User: What chemical problem does this site on Rpo11, a DNA-directed RNA polymerase subunit from a Nitrososphaeria archaeon, pose for a binder?

Reply: The site is mostly the face and edge of a beta sheet. A binder must cover exposed hydrophobic side chains and the low ground formed by glycine and alanine, while accommodating nearby charges and backbone polar groups. The structures and binding changes discussed here all come from computation, and none is confirmed by measurement.

User: The binder is a nanobody, numbered sequentially along its chain, and each step is compared with the best design so far, the reference.

Target: MKLNVVKERDDYIELIIKDEDQSVLDALSEVLQKMQGVEYAGHALLHPLTGEIRLIVKTKSQEIKAREALLKALEELADITDKLKSYIEAL

Starting nanobody: QVQLQESGGGLVQAGGSLRLSCAASGTISVINYMGWYRQAPGKERELVAGIEDDGSTKYADSVKGRFTISRDNAKNTVYLQMNSLKPEDTAVYYCAVLGFDSSRRYSLKAYWGQGTQVTVSS

Modelled complex:
């Protein structure tokens, strides 16, 4: 995975991500889209041959900064995987 | 549904000028990036110029100083002014738009035009 920052300000972060599966970013985008303080968030493959995926997060910076929202969403994904592991262990 | 309409291509003599336009319409609500790409026969599609929603631009080295990208956010339209055209600029030019679809839960998508032929004769 390779990551470049296109633009960052308090209420906005835009990244270019290479060498990553879109399915991982689907889950991240869904968590972000449901998060309080997030105006919009998503990812898209811009050019199929380059494999460049743009990830965009826009927030109401008074409620949460865009970088903070992204980090919080990553923490929630980690928590989800821990919960699933616990269910499997209890079978 | 999002639609892109490209125009402005054609045949022009070397040294001449053309202006390409691409208008995005439909259920697109936020356009974060618009760009022009080109593909010559037997070659890979390459970036020509891109413009972000804040107006910042990027150009391929081969077109710097000759091409100018601009956008009209009120019309969701991107333009490529091509001056001092060379035979090497001959290609199919594609518009690309990156934006959020208002008909879904703010789904980000990349949209591509059908392409417009630019032919520069010597």
């Amino acid at each position: 995975m390779k990551l470049n920052v296109v633009k960052e300000r308090d209420d906005y972060i835009e990244l270019i991500i290479k060498d990553e599966d879109q399915s991982v970013l689907d889950a991240l985008s869904e968590v972000l889209q449901k998060m309080q303080g997030v105006e919009y968030a998503g990812h898209a493959l811009l050019h199929p041959l380059t494999g460049e995926i743009r990830l965009i997060v826009k927030t109401k910076s008074q409620e949460i900064k865009a970088r903070e929202a992204l980090l919080k969403a990553l923490e929630e994904l980690a928590d989800i995987t821990d919960k699933l592991k616990s269910y499997i262990e209890a079978l | 549904q999002v639609q892109l309409q490209e125009s402005g291509g054609g045949l022009v003599q070397a040294g001449g000028s053309l202006r390409l336009s691409c208008a995005a319409s439909g259920t697109i609500s936020v356009i974060n990036y618009m760009g022009w790409y080109r593909q010559a026969p037997g070659k890979e599609r390459e970036l020509v110029a891109g413009i972000e929603d804040d107006g910042s631009t990027k150009y391929a080295d081969s077109v710097k100083g000759r091409f100018t990208i601009s956008r009209d956010n009120a019309k969701n339209t991107v333009y490529l002014q091509m001056n001092s055209l060379k035979p090497e600029d001959t290609a199919v030019y594609y518009c690309a738009v990156l934006g959020f679809d208002s008909s879904r839960r703010y789904s980000l998508k990349a949209y591509w035009g059908q392409g417009t032929q630019v032919t520069v004769s010597s």

What does the swap L98F do in CDR3?

Reply: Predicted affinity falls. The binder's Leu98 rests against the target's Arg54, whereas the phenylalanine version yields no reliable bound structure. A rigid ring may fit poorly here, though there are no new contacts to show that.

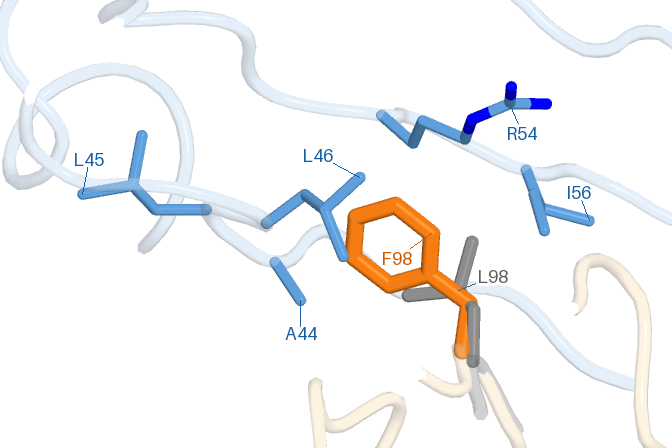
L98F near target Ala44, Leu46, Arg54 and Ile56, with the old side chain gray, the new one orange and target residues blue. Each close-up shows one of several predicted models, with close polar atoms joined by dashes; the text follows the consensus of the predictions, so the two can differ.

User: And V30S, in CDR1?

Reply: The modelled interface deteriorates. Val30 packs against the target's Tyr40, which serine only grazes, so hydrophobic cover for the ring is probably lost. Elsewhere, binder Glu44 meets target Leu49, but the salt bridge from binder Asp54 to target Lys7 disappears.

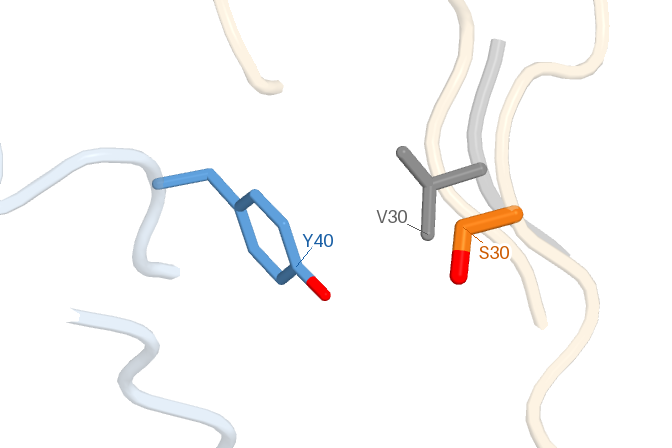
V30S beside target Tyr40.

User: How do E52D in CDR2 and L108I in CDR3 fare together?

Reply: The pair is predicted to be damaging. Glu52 forms a salt bridge with target Arg54, despite the like charge of target Glu14 nearby, and Leu108 covers target Gly42, His43, Ala44 and Ile56. The variant has no dependable placement. Either the shorter acid or the altered branching could be responsible.

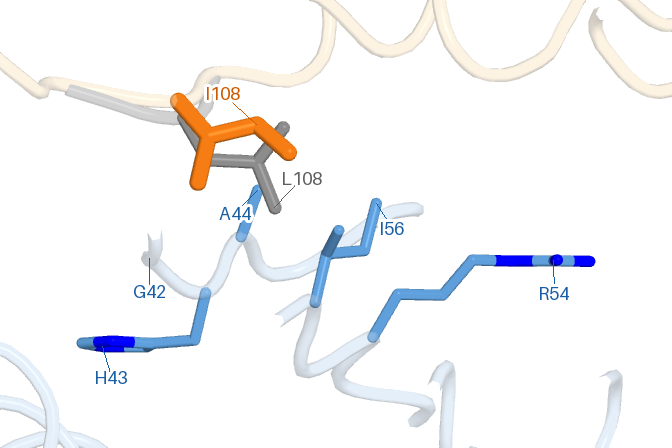
L108I with target Gly42, His43, Ala44, Arg54 and Ile56.

User: What about Y33K in CDR1 with F100L in CDR3?

Reply: Predicted affinity drops. Tyr33 lies against target Leu46 and Arg54, while Phe100 spans target Tyr40, Ala41, Gly42 and Ile56. The swaps remove both rings and may bring a positive charge close to Arg54, but the resulting complex is too uncertain to reveal which change matters.

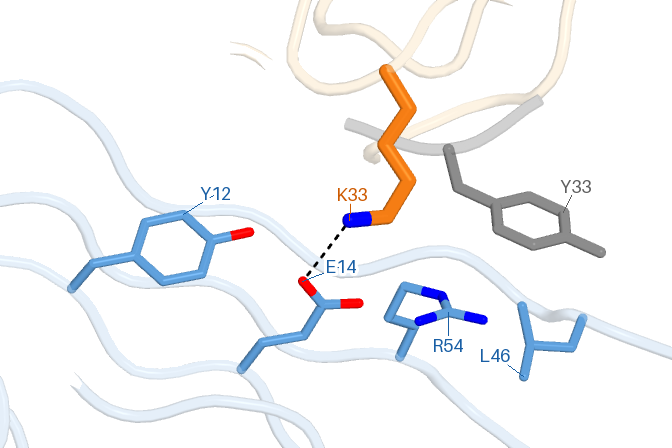
Y33K among target Tyr12, Glu14, Leu46 and Arg54.

User: Suppose the swap is L108R.

Reply: It is predicted to be severely damaging. Leucine's packing across the target strand and Ile56 gives way to no trustworthy binding arrangement. A plausible reason is the cost of burying a long, charged side chain on a largely nonpolar patch near the target's own Arg54.

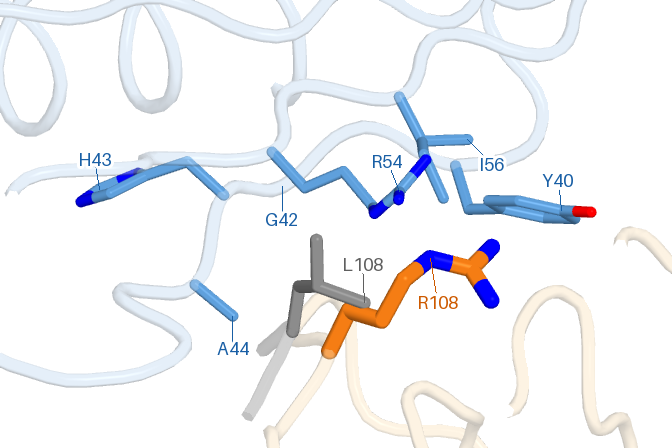
L108R with target Gly42, His43, Ala44, Arg54 and Ile56.

User: What happens when Y33W accompanies L98F?

Reply: The modelled interface worsens. Both original residues touch target Arg54, and with both enlarged, the nanobody has no convincing position. Crowding is possible, but L98F is already unfavorable alone, so this says little about tryptophan.

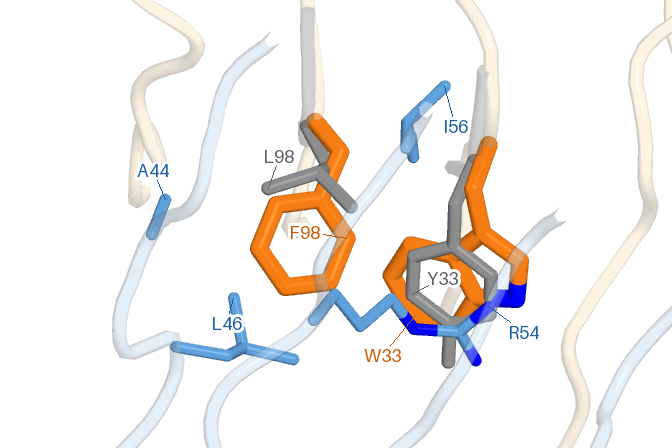
L98F and Y33W with target Ala44, Leu46, Arg54 and Ile56.

User: How does A110V do, further along CDR3?

Reply: It is predicted to be tolerated, with no clear gain. Valine touches target Leu46 just as alanine does. Binder Glu44 picks up target Leu49, while the framework's Trp112 loses its hydrogen bond to the target's Leu46 backbone. The starting design remains the reference.

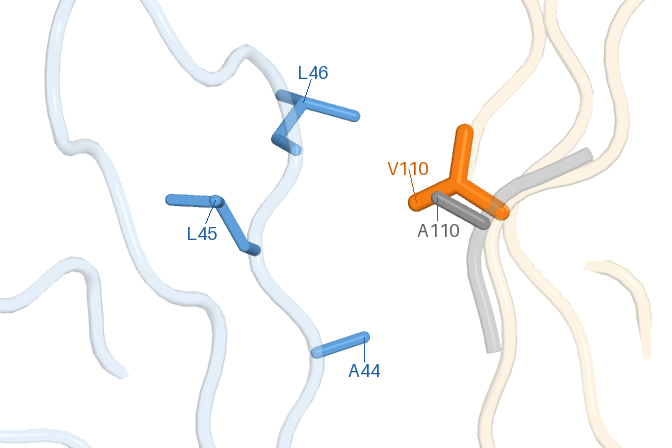
A110V beside target Ala44, Leu45 and Leu46.

User: What does reversing a CDR3 charge with R105E do?

Reply: Predicted affinity is essentially unchanged. Arg105 only brushes target Gln33 and Lys34, and glutamate finds no lasting partner. The position seems too peripheral for its charge to matter much, and the swap is not kept.

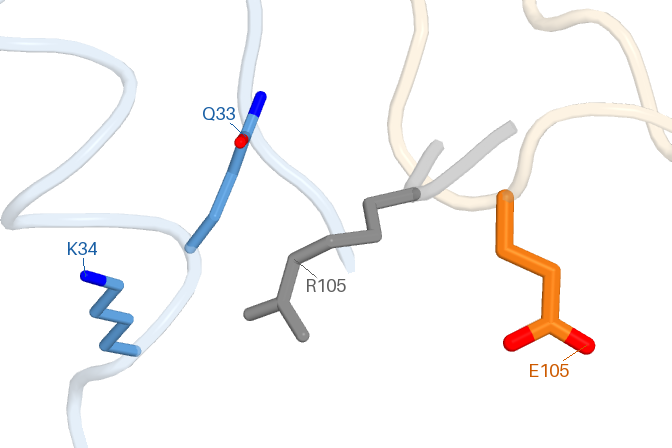
R105E near target Gln33 and Lys34.

User: And its neighbor, with Y106N?

Reply: Predicted affinity rises, and this design becomes the reference. Tyr106 packs on the target's Tyr40, whereas asparagine hardly reaches it. That reduced contact does not explain the gain, although a smaller polar residue might let the loop settle more comfortably.

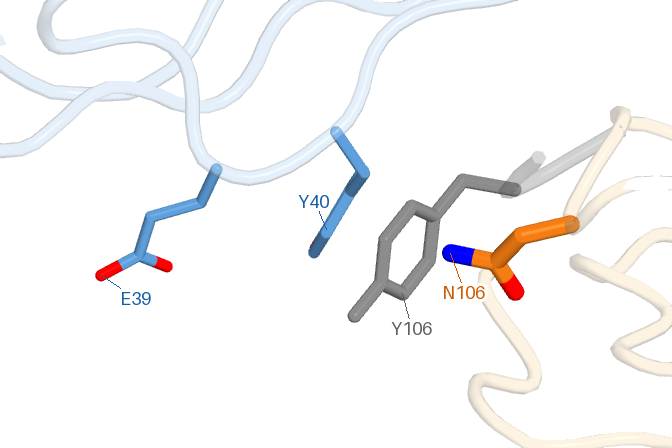
Y106N beside target Glu39 and Tyr40.

User: With Asn106 in place, what does L108I do by itself?

Reply: The modelled interface deteriorates sharply. Isoleucine keeps target Gly42 and Ile56 but trades His43 and Ala44 for Tyr40 and Ala41. Binder Phe100 loses its contacts with Ala41, Gly42 and Ile56, although binder Asn32 gains a hydrogen bond to Tyr40. Isoleucine branches closer to the backbone than leucine, which may shift it into the space the phenylalanine occupied.

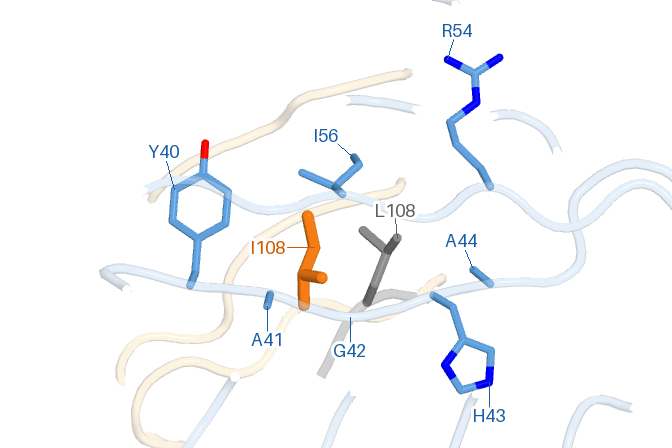
L108I along target Tyr40 to Ala44, with Arg54 and Ile56.

User: How about the same exchange at another position, L98I?

Reply: Predicted affinity declines. Isoleucine keeps leucine's contact with target Arg54 and adds Leu46, and binder Asn32 gains a hydrogen bond to target Glu14, but binder Phe100 leaves target Gly42. The contacts give no clear cause. Together with L98F, the result suggests that leucine's shape matters here, beyond its hydrophobicity.

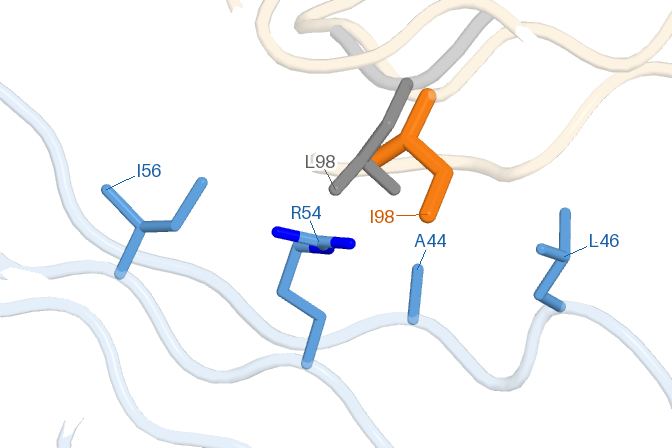
L98I with target Ala44, Leu46, Arg54 and Ile56.

User: What comes of combining F100V and A110L?

Reply: The modelled interface improves, and both swaps enter the reference. Val100 retains only target Tyr40 from phenylalanine's broad footprint, while Leu110 reaches target Ala44 as well as Leu46.

The nanobody also shifts. Its Asn32 leaves target Ile56 and hydrogen bonds to Arg54, from which binder Tyr33 withdraws. Framework Tyr37 gives up packing on target His47 and bonds to the Leu46 backbone, and binder Lys58 now meets His47. Moving bulk along CDR3 may allow a better seating, but this step cannot divide the credit.

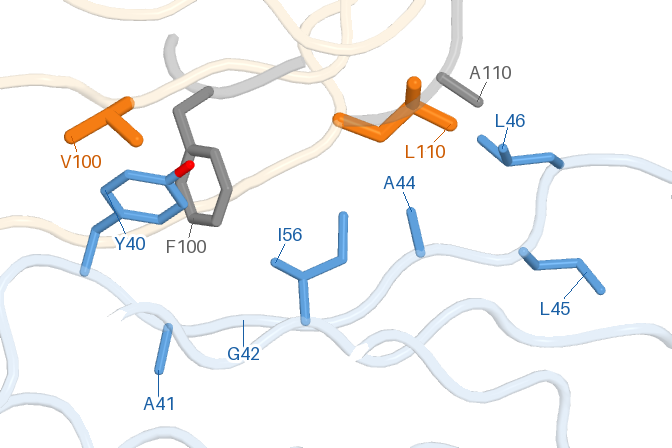
F100V and A110L with target Tyr40, Ala41, Gly42, Ala44, Leu46 and Ile56.

User: From there, what do N106D and L110A do?

Reply: Together they are predicted to be damaging. In the reference, Asn106 packs on target Glu39 and Tyr40 and hydrogen bonds to the Glu39 backbone. Aspartate keeps Tyr40 and a backbone-to-backbone bond with target Ala41, but loses Glu39, perhaps because it lacks the amide donor and brings a like charge.

Ala110 scarcely touches target Ala44 and Leu46. Binder Asn32 moves from target Arg54 to Tyr40 and Ile56, binder Lys58 leaves target His47, and binder Ser107 loses a hydrogen bond to target Gln33. Either swap could drive the decline.

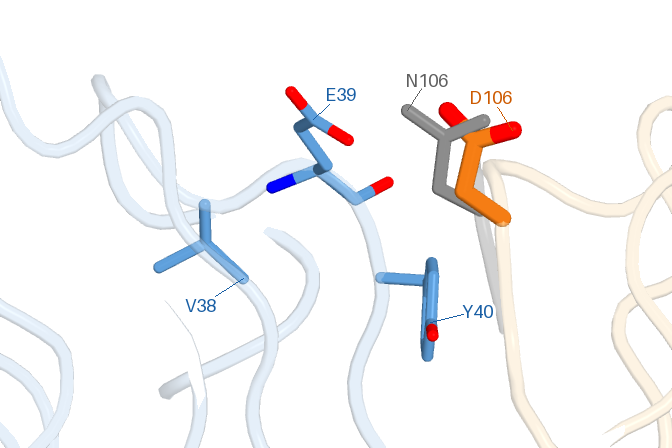
N106D near target Val38, Glu39 and Tyr40.

User: What about G99A, also in CDR3?

Reply: It is predicted to be advantageous, and Ala99 joins the reference. Neither glycine nor alanine makes sustained contact with the target, so contacts cannot account for the gain. Alanine restricts backbone motion and may help hold the loop in its bound shape.

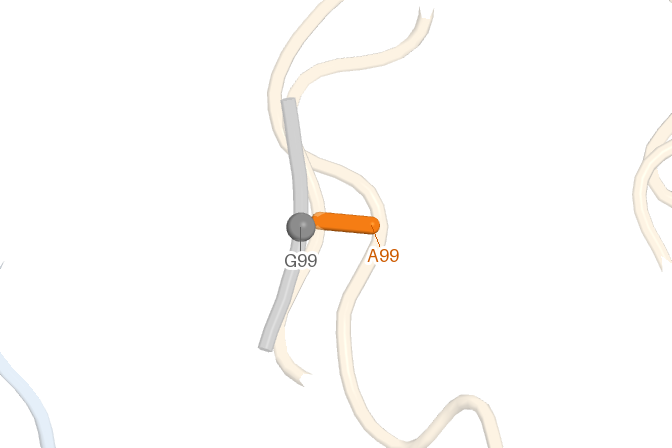
G99A, with no target residue close enough to be drawn.

User: And L110A on its own?

Reply: Predicted affinity falls. Leucine covers target Ala44 and Leu46, while alanine merely skims Ala44. Binder Leu98 picks up Leu46, but binder Lys58 loses target His47, and binder Glu52 comes close to the like charge of target Glu14. This isolates a contribution from Leu110, probably its reach across the hydrophobic patch. It also means the earlier paired decline need not come from N106D.

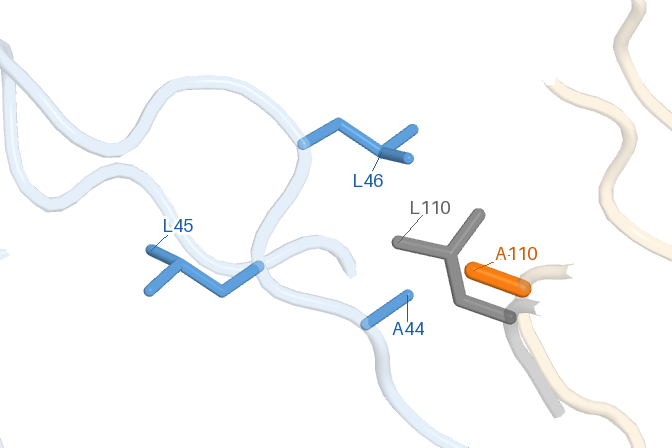
L110A beside target Ala44, Leu45 and Leu46.

User: Does S107T change anything in CDR3?

Reply: The modelled interface is about as good as before. Serine lightly touches target Gln33 and Ala41, and threonine, with its extra methyl group, packs on Gln33. That closer contact brings no evident benefit, so serine stays.

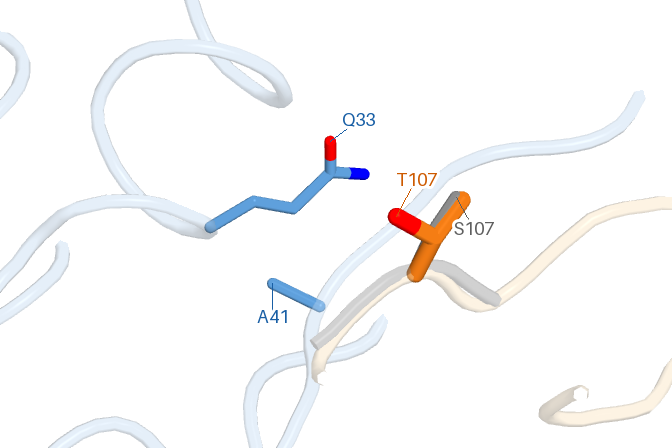
S107T near target Gln33 and Ala41.

User: What about R105K?

Reply: It is predicted to be neutral. Neither arginine nor lysine engages the target steadily, which fits the indifference to glutamate here. The reference keeps Arg105.

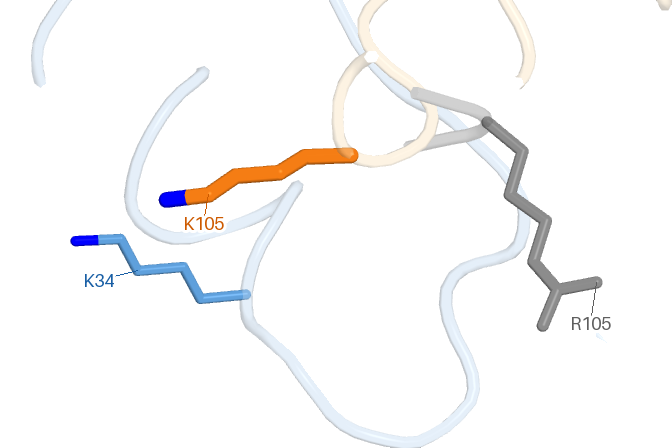
R105K near target Lys34, with the old binder laid onto the new pose.

User: How do N32L in CDR1 and L110F in CDR3 fare?

Reply: Predicted affinity falls steeply. Leu32 packs on target Tyr40 and Ile56 but cannot make asparagine's hydrogen bond to Arg54. Phe110 touches target Ala44 and Leu46, as leucine does. Binder Ser107 gains packing on target Gln33, while binder Lys58 loses His47. The missing polar bond, the bulkier ring or both could be at fault, and neither swap is kept.

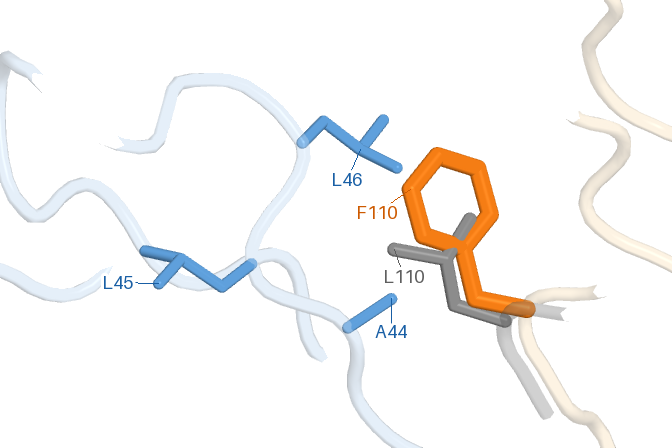
L110F beside target Ala44, Leu45 and Leu46.

User: Which design comes out best overall?

Reply: The one carrying G99A, F100V, Y106N and A110L. It is predicted to bind far better than the start, with moderate confidence in the modelled interface.

Best design: QVQLQESGGGLVQAGGSLRLSCAASGTISVINYMGWYRQAPGKERELVAGIEDDGSTKYADSVKGRFTISRDNAKNTVYLQMNSLKPEDTAVYYCAVLAVDSSRRNSLKLYWGQGTQVTVSS

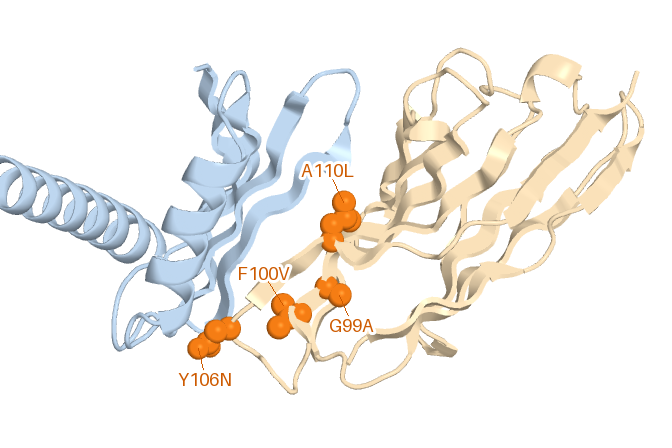
The whole final complex, with the target pale blue, the binder pale orange and side chains that differ from the start as orange spheres.

User: So what does this target want from a binder?

Reply: The predictions favor leucines from CDR3 laid across the sheet. Binder Leu108 covers target Gly42 and Ile56, Leu98 meets Ala44, and Leu110 spans Ala44 and Leu46. Binder Val30 and Val100 cover target Tyr40, with alanine preferred to glycine at loop position 99.

Polar contacts frame this core. Binder Asn106 and Leu108 form backbone hydrogen bonds with target Ala41, and Asn106, preferred to tyrosine, also bonds to the Gln33 backbone. Binder Asn32 and Glu52 hold target Arg54, though neither is tested alone. Further along, binder Tyr33 and Tyr37 engage target Leu46, binder Leu47 and Lys58 meet His47, and binder Glu44 and Glu46 pack on Leu49.

Binder position 105 tolerates either charge, and 107 accepts serine or threonine. The predictions argue against serine at 30, phenylalanine or isoleucine at 98, shrinking Leu110 to alanine and, most strongly, arginine or isoleucine at 108. The pairing of N32L with L110F is also strongly disfavored.